Mutating a minibinder against excinuclease ABC subunit C

The target, Algoriphagus excinuclease ABC subunit C (possibly one domain of it): MPCYFYILYSTKLDKFYVGHTCEDLGERVRKHLTNHQGFTSKAKDWELVYFEEYNDKKEAFSRERQVKSWKSKKRIKELIESKS

The starting minibinder, 93 residues long: GDEDEDEEDEDEIFELVDDIIDLAEFLADMARSMSSAEIASVIRMLRSSLMQLVRFMRSGRTAEFARERFRELMGTLRENNPDLYRIFIRILQ

A model of the two together, with the target as the first chain:
């Protein structure tokens, strides 16, 4: 089963969320919409806006850590726009 | 204003909790296929995020918010990742 690096966006918050999963992406997004603990619990309008497919969880995780390390909304927007 | 600073702190606190949960899940799923060095690296990341959360808990306008998020996090870890829970307890002592 493929693994994914992915980015969600909330218009309500004007914020991005970055993660990885080896689940179906639709299922993973649904779990975020019902999450009560983390950052994504702040809104109910999270939408998938970007993803990359990987064969292996370590690769998807490594990409997530890299993008999180940017700490830059601008760089995340540039990434999303470069692949559209 | 004060509300903007509180919102920024609350966002960072949520991001720390998300980071801890993501790292804990990754470790639980992947530890059997990881080298000792890889495991140590993930533990170091977990410790760093925990200590940042603890700093929020100790002072400031959002300290009670951070404490509440911490209590929820520790409950989740105790149930779902008891080995990591015990590590966190040792770090906090």
């Amino acid at each position: 089963m493929p693994c994914y690096f992915y980015i969600l966006y909330s218009t309500k918050l004007d914020k991005f969320y970055v993660g990885h999963t080896c689940e179906d992406l639709g299922e993973r997004v649904r779990k975020h919409l019902t999450n009560h603990q983390g950052f994504t619990s702040k809104a109910k309008d999270w939408e998938l806006v970007y993803f990359e497919e990987y064969n292996d969880k370590k690769e998807a995780f490594s990409r997530e850590r890299q993008v999180k390390s940017w700490k830059s909304k601008k760089r995340i927007k540039e990434l999303i726009e470069s692949k559209s | 204003g004060d509300e903007d600073e509180d919102e920024e702190d609350e966002d960072e606190i949520f991001e720390l909790v998300d980071d801890i949960i993501d790292l804990a899940e990754f470790l639980a799923d992947m530890a059997r296929s990881m080298s000792s060095a890889e495991i140590a690296s993930v533990i170091r990341m977990l410790r760093s995020s925990l200590m940042q959360l603890v700093r929020f808990m100790r002072s400031g306008r959002t300290a009670e918010f951070a404490r509440e998020r911490f209590r929820e996090l520790m409950g989740t870890l105790r149930e779902n990742n008891p080995d990591l829970y015990r590590i966190f307890i040792r770090i906090l002592q």

The binder lays its first helix across a largely helical site rich in positive charge. At one end, binder Asp11, Phe14, Glu15 and Asp18 gather around target Phe39, with target Lys15, Gly38 and Lys42 alongside. At the other, binder Leu23 and Phe26 meet target Phe61, while acidic side chains pair with target Lys57, Lys58, Arg65 and Lys68.

All structures and outcomes here come from computation, not experiment. Each round mutates the parent, the best binder so far, and only a variant that ranks better replaces it.

Round 1. E15Q, D19N, F26L and E38D together rank far worse. In the parent, Glu15 lies against target Phe39, Asp19 pairs with target Arg65 and Lys68, Phe26 covers target Lys57, Lys58 and Phe61, and Glu38 pairs with target Lys58. The variant cannot be placed reliably on the target. Removing two negative charges and an aromatic ring could explain this, but no single mutation can be blamed.

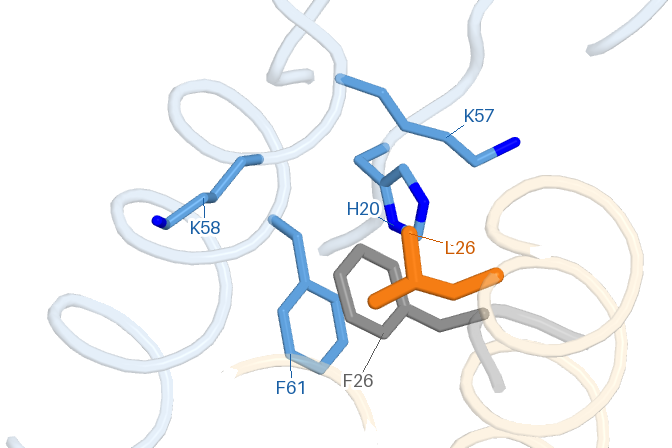
F26L with target His20, Lys57, Lys58 and Phe61, showing the old side chain in gray, the new in orange and target residues in blue. Dashes in these pictures mark polar contacts in a single prediction; the description keeps to bonds found in a majority of the models.

Round 2. E25D ranks about the same as the parent. This helix 1 side chain shortens but keeps its charge, and neither version holds a lasting contact with the target.

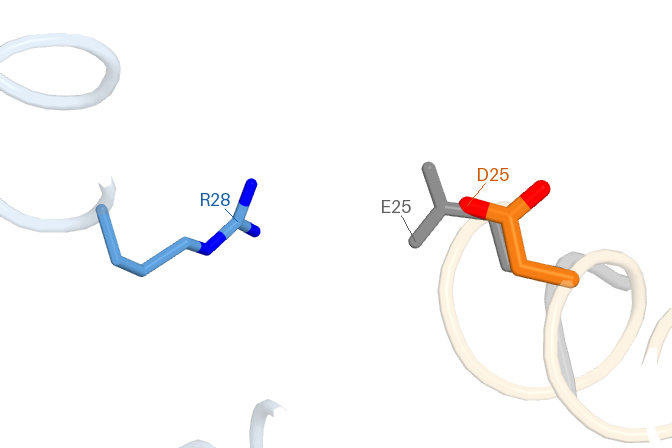
E25D, shown with target Arg28.

Round 3. L23S leaves the ranking essentially unchanged. The binder's helix 1 leucine rests against target Phe61 and Arg65, which serine only grazes. Binder Met45 now reaches that phenylalanine, perhaps making up for the lost hydrophobic surface.

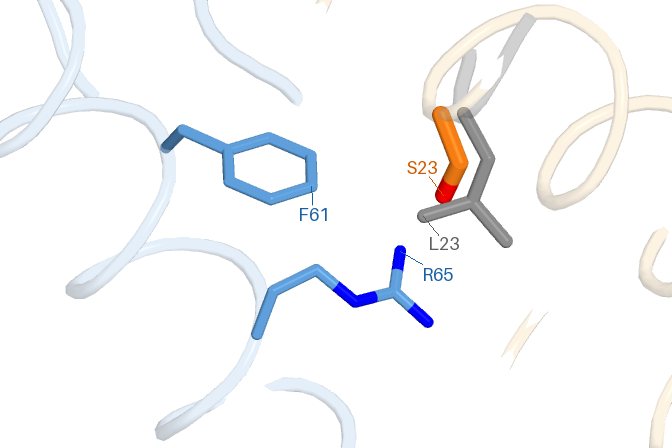
L23S beside target Phe61 and Arg65.

Round 4. With F26W, the design ranks worse. Tryptophan still meets target Lys57, Lys58 and Phe61, but Lys58 loses its packing with binder Met30 and its hydrogen bond to the backbone of binder Ser33. The larger ring may hold this end of helix 1 away from the surface.

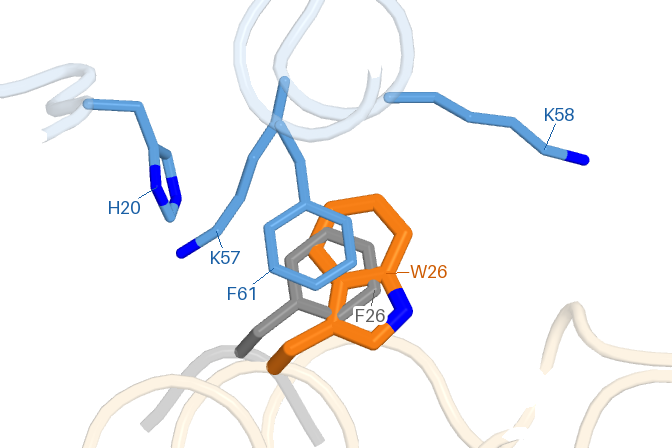
F26W among target His20, Lys57, Lys58 and Phe61.

Round 5. The combination of E25D, F26R, D29E and E38L ranks far worse. No dependable binding mode emerges, so only the old contacts guide us. Arginine brings positive charge to where binder Phe26 lay against two target lysines, and leucine cannot keep binder Glu38's salt bridge to target Lys58. Both seem likelier causes than E25D, harmless alone, or D29E, which keeps an acid opposite target Lys57.

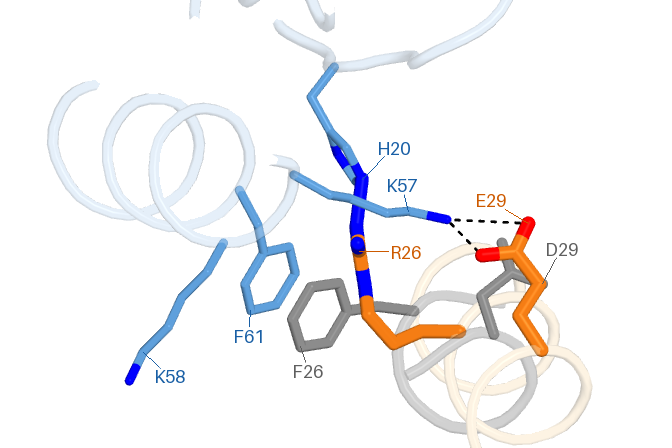
F26R and D29E with target His20, Lys57, Lys58 and Phe61.

Round 6. F14R, E25A, D29S and E38I give a design that ranks far worse. Its position on the target is uncertain. The binder gives up the acids that paired with target Lys57 and Lys58, and its ring against target Gly38, Phe39 and Lys42 becomes a cation. Losing so much net negative charge probably suits this basic site poorly.

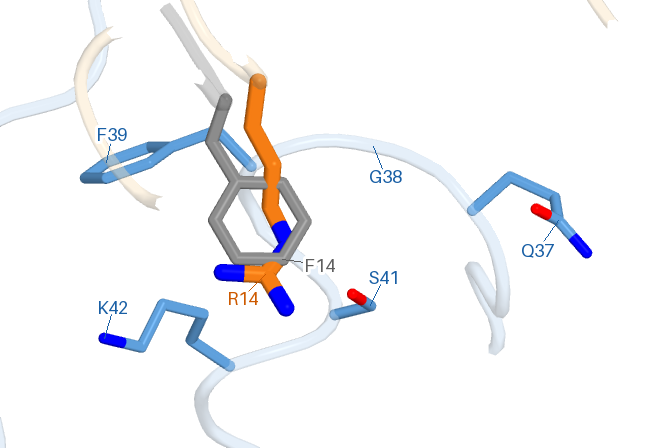
F14R near target Gly38, Phe39 and Lys42.

Round 7. E38R alone ranks worse. The parent's glutamate reaches from helix 2 to form a salt bridge with target Lys58, whereas the like-charged arginine hardly meets it. Binder Asp22 picks up interactions with target His20 and Arg65, but these apparently do not repay the loss.

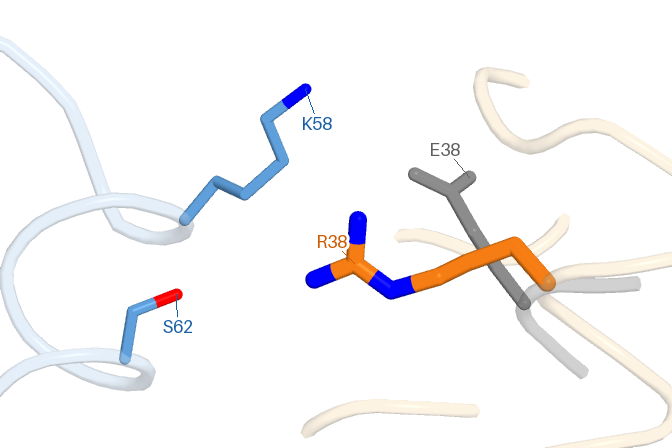
E38R with target Lys58 and Ser62.

Round 8. Made together, F14L, D19V, F26H and M30F rank far worse. Binder Leu14 keeps its predecessor's neighbours and adds a backbone hydrogen bond to target Phe39, but Val19 cannot form the salt bridges to target Arg65 and Lys68, and binder His26 and Phe30 disengage. The binder shifts, gaining contacts through its Val17 and Met45 while its Asp29 and Ser33 release target Lys57 and Lys58. Losing that end of the site probably outweighs the gains.

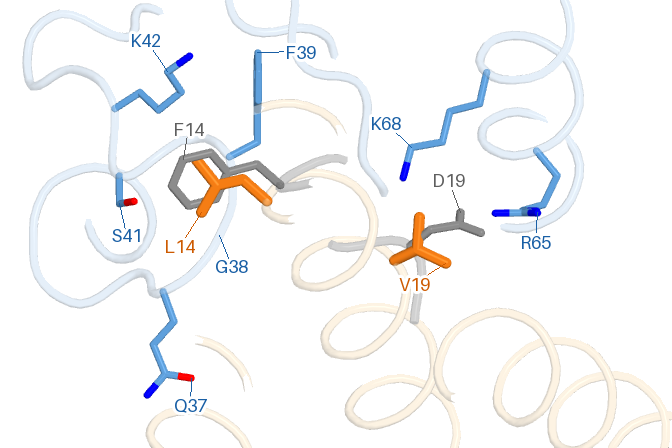
F14L and D19V with target Gly38, Phe39, Lys42, Arg65 and Lys68.

Round 9. F26Y ranks better and becomes the parent. Tyrosine stays against target Lys57 and Phe61, although the contact with Lys58 drops out in this model. It preserves the single flat ring without tryptophan's bulk. Its hydroxyl may suit the polar surroundings, but no new hydrogen bond appears, and the contacts do not explain the gain.

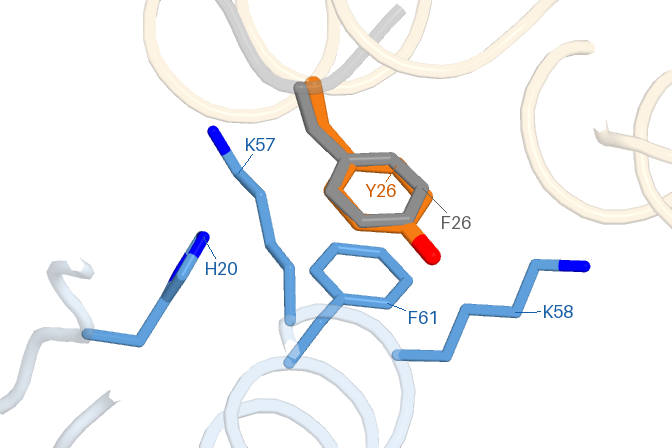
F26Y beside target His20, Lys57, Lys58 and Phe61.

Round 10. Adding L23Y makes the design rank better, and it is carried forward. Like leucine, tyrosine lies against target Phe61 and Arg65, but it also hydrogen bonds to the arginine. Binder Asp22 gains a salt bridge to that arginine and binder Asp29 settles against target Lys57, while binder Ser33 loses its bond to target Lys58. A ring with a polar tip plausibly suits this part aromatic, part charged patch.

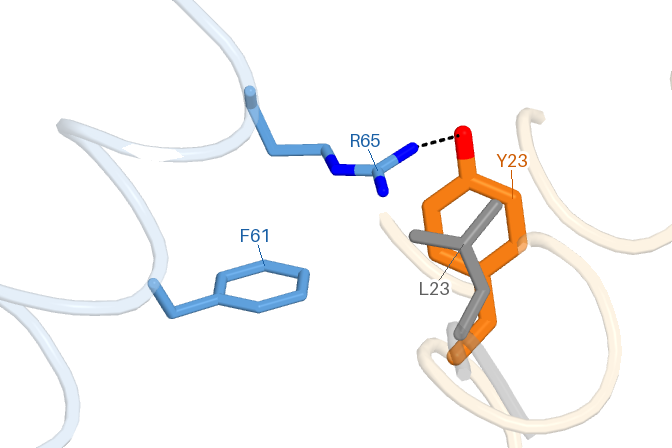
L23Y with target Phe61 and Arg65.

Round 11. I89M makes no real difference to the ranking. It exchanges one hydrophobic side chain for another in binder helix 4, and neither engages the target.

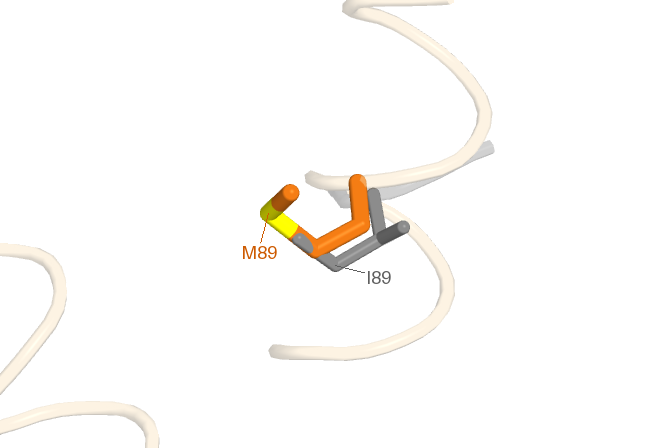
I89M, with no target residue near enough to draw.

Round 12. D22T ranks level with the parent. Binder Asp22 pairs with target Arg65 but also sits close to the like charge of target Glu64. Threonine gives up both and leans on target Phe61 instead, so the gains and losses may cancel.

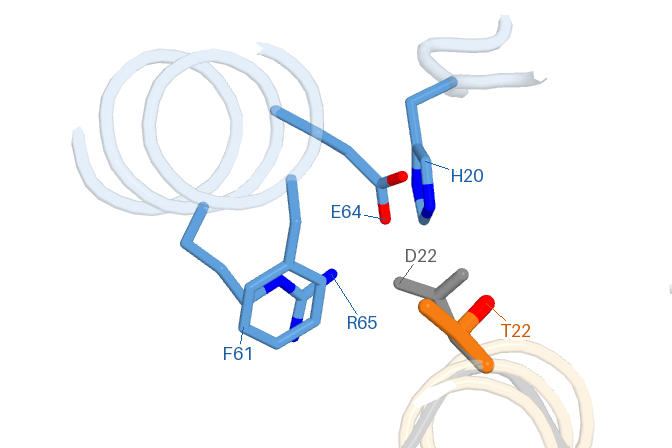
D22T among target His20, Phe61, Glu64 and Arg65.

Round 13. F14L, D22E, A28T and A37R together rank about the same. Binder Leu14 keeps the phenylalanine's partners, while binder positions 28 and 37 stay off the interface. The longer binder Glu22 reaches target His20, Phe61 and Lys68 as well as Arg65, yet remains near Glu64. Some packing is gained elsewhere, but binder Asp29 lets go of target Lys57, which may offset the additions.

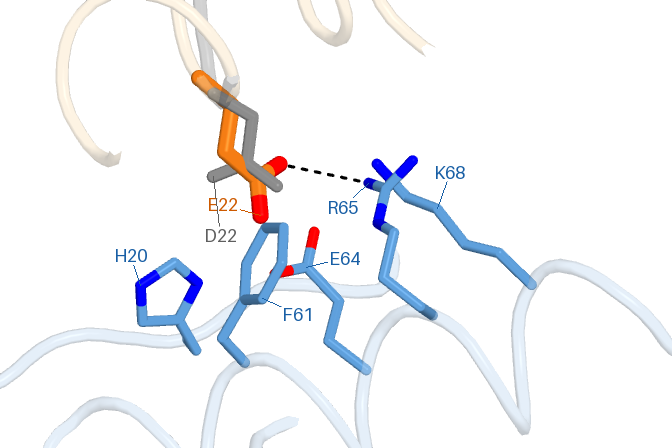
D22E with target His20, Phe61, Glu64, Arg65 and Lys68.

Round 14. The F65L variant ranks worse. Neither side chain at this helix 3 position steadily contacts the target, and binder Glu7 and Arg69 even gain polar contacts with target Lys15 and Gln37, respectively. The interface offers no explanation; possibly the phenylalanine supports the binder's own fold.

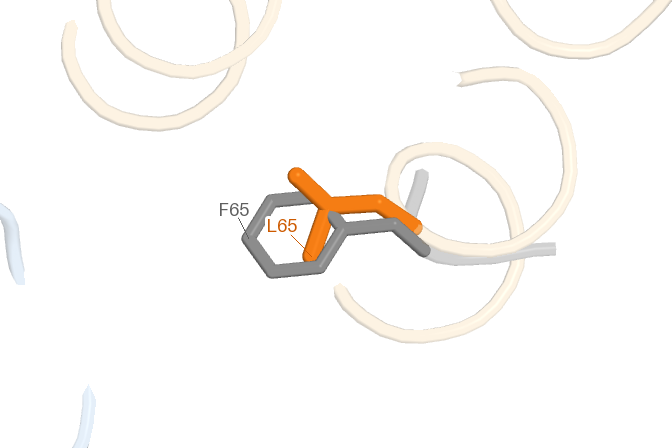
F65L, with no target residue within drawing distance.

Round 15. With F14L, D22E, Y23L and S59N, the ranking holds about steady. Binder Leu23 lacks the hydrogen bond to target Arg65, and binder Leu14 loses target Gly38. Binder Glu22 trades target Arg65 for Lys68 and touches His20, while the binder's loop residue 59 makes no lasting contact. Other contacts come and go, including a new salt bridge from binder Glu8 to target Lys15, so compensation may mask the loss of the tyrosine.

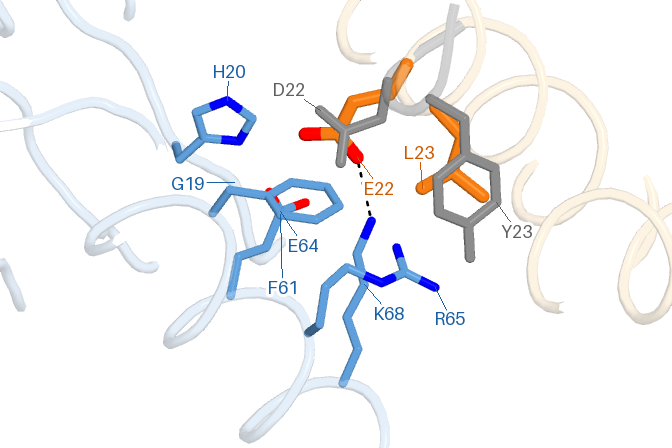
D22E and Y23L near target His20, Phe61, Glu64, Arg65 and Lys68.

Round 16. F14L, E15L, E72R and N81Y rank better as a group, and all four are kept. Binder Glu15 has no persistent contact in the parent, whereas Leu15 nestles against target Tyr17 and Phe39. Binder Leu14 retains the old packing, and binder Asp11 now also packs against target Lys42. Binder position 72, in helix 3, still only brushes target His36 and Gln37, and the binder's loop position 81 stays clear. Covering two aromatic rings with leucine is the likeliest benefit, though E15L is never tested alone.

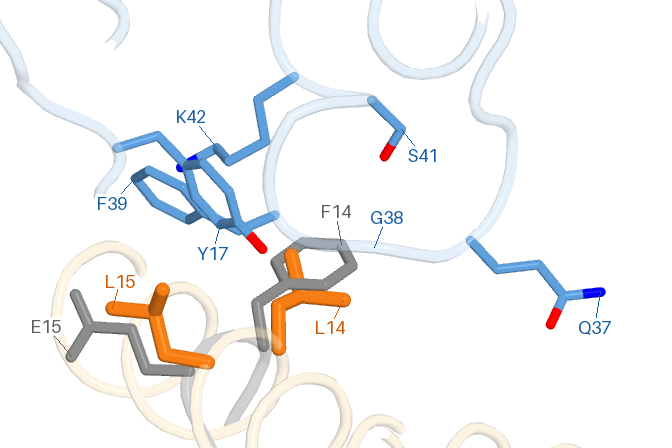
F14L and E15L with target Tyr17, Gly38, Phe39 and Lys42.

Round 17. The reversion L14F ranks on a par with the parent, so leucine stays. Both side chains sit against target Gly38, Phe39 and Lys42, although with phenylalanine binder Asp11 loses its packing on that lysine. This suggests that F14L contributed little to the preceding gain.

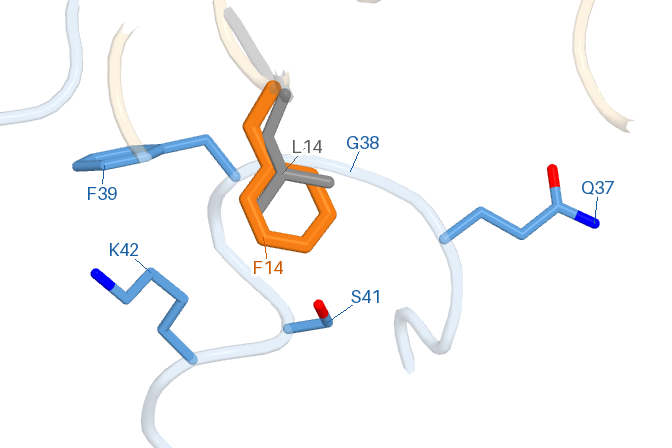
L14F beside target Gly38, Phe39 and Lys42.

The best design comes from round 16 and carries F14L, E15L, L23Y, F26Y, E72R and N81Y. It ranks far better than the start, and its interface is predicted with confidence.

Its sequence: GDEDEDEEDEDEILLLVDDIIDYAEYLADMARSMSSAEIASVIRMLRSSLMQLVRFMRSGRTAEFARERFRRLMGTLRENYPDLYRIFIRILQ

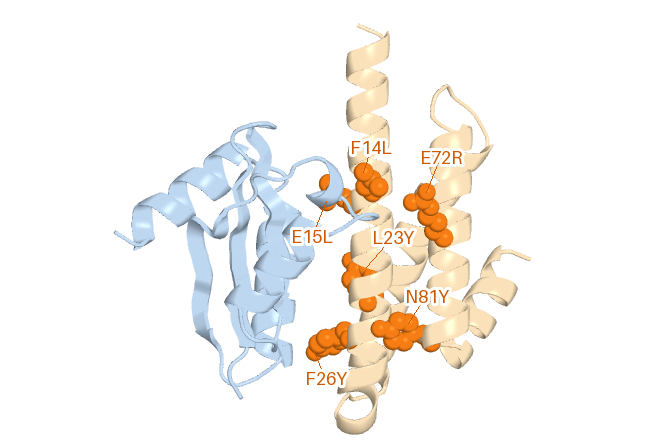
The final complex, with the target pale blue, the binder pale orange and side chains that differ from the start as orange spheres.

Against this target, the predictions favor a helix with two hydrophobic patches edged by acids. Around target Phe39, binder position 14 takes leucine or phenylalanine, and leucine at 15 probably helps by also reaching target Tyr17. Around target Phe61, tyrosines at binder positions 23 and 26 have the clearest support, each improving the ranking as a single mutation. Binder Asp11, Asp19, Asp29 and Glu38 supply negative charge for the target's lysines, joined in the final model by Glu7 and Glu25, while binder Asp18 hydrogen bonds to the backbone of target Phe39. Binder position 22, facing mixed charges, accepts aspartate, glutamate or threonine.

The predictions disfavor tryptophan at binder position 26, arginine at 38 and leucine at 65, even though that last position lies off the interface. The largest losses come from combinations that remove a salt-bridging acid while also replacing an interface aromatic ring.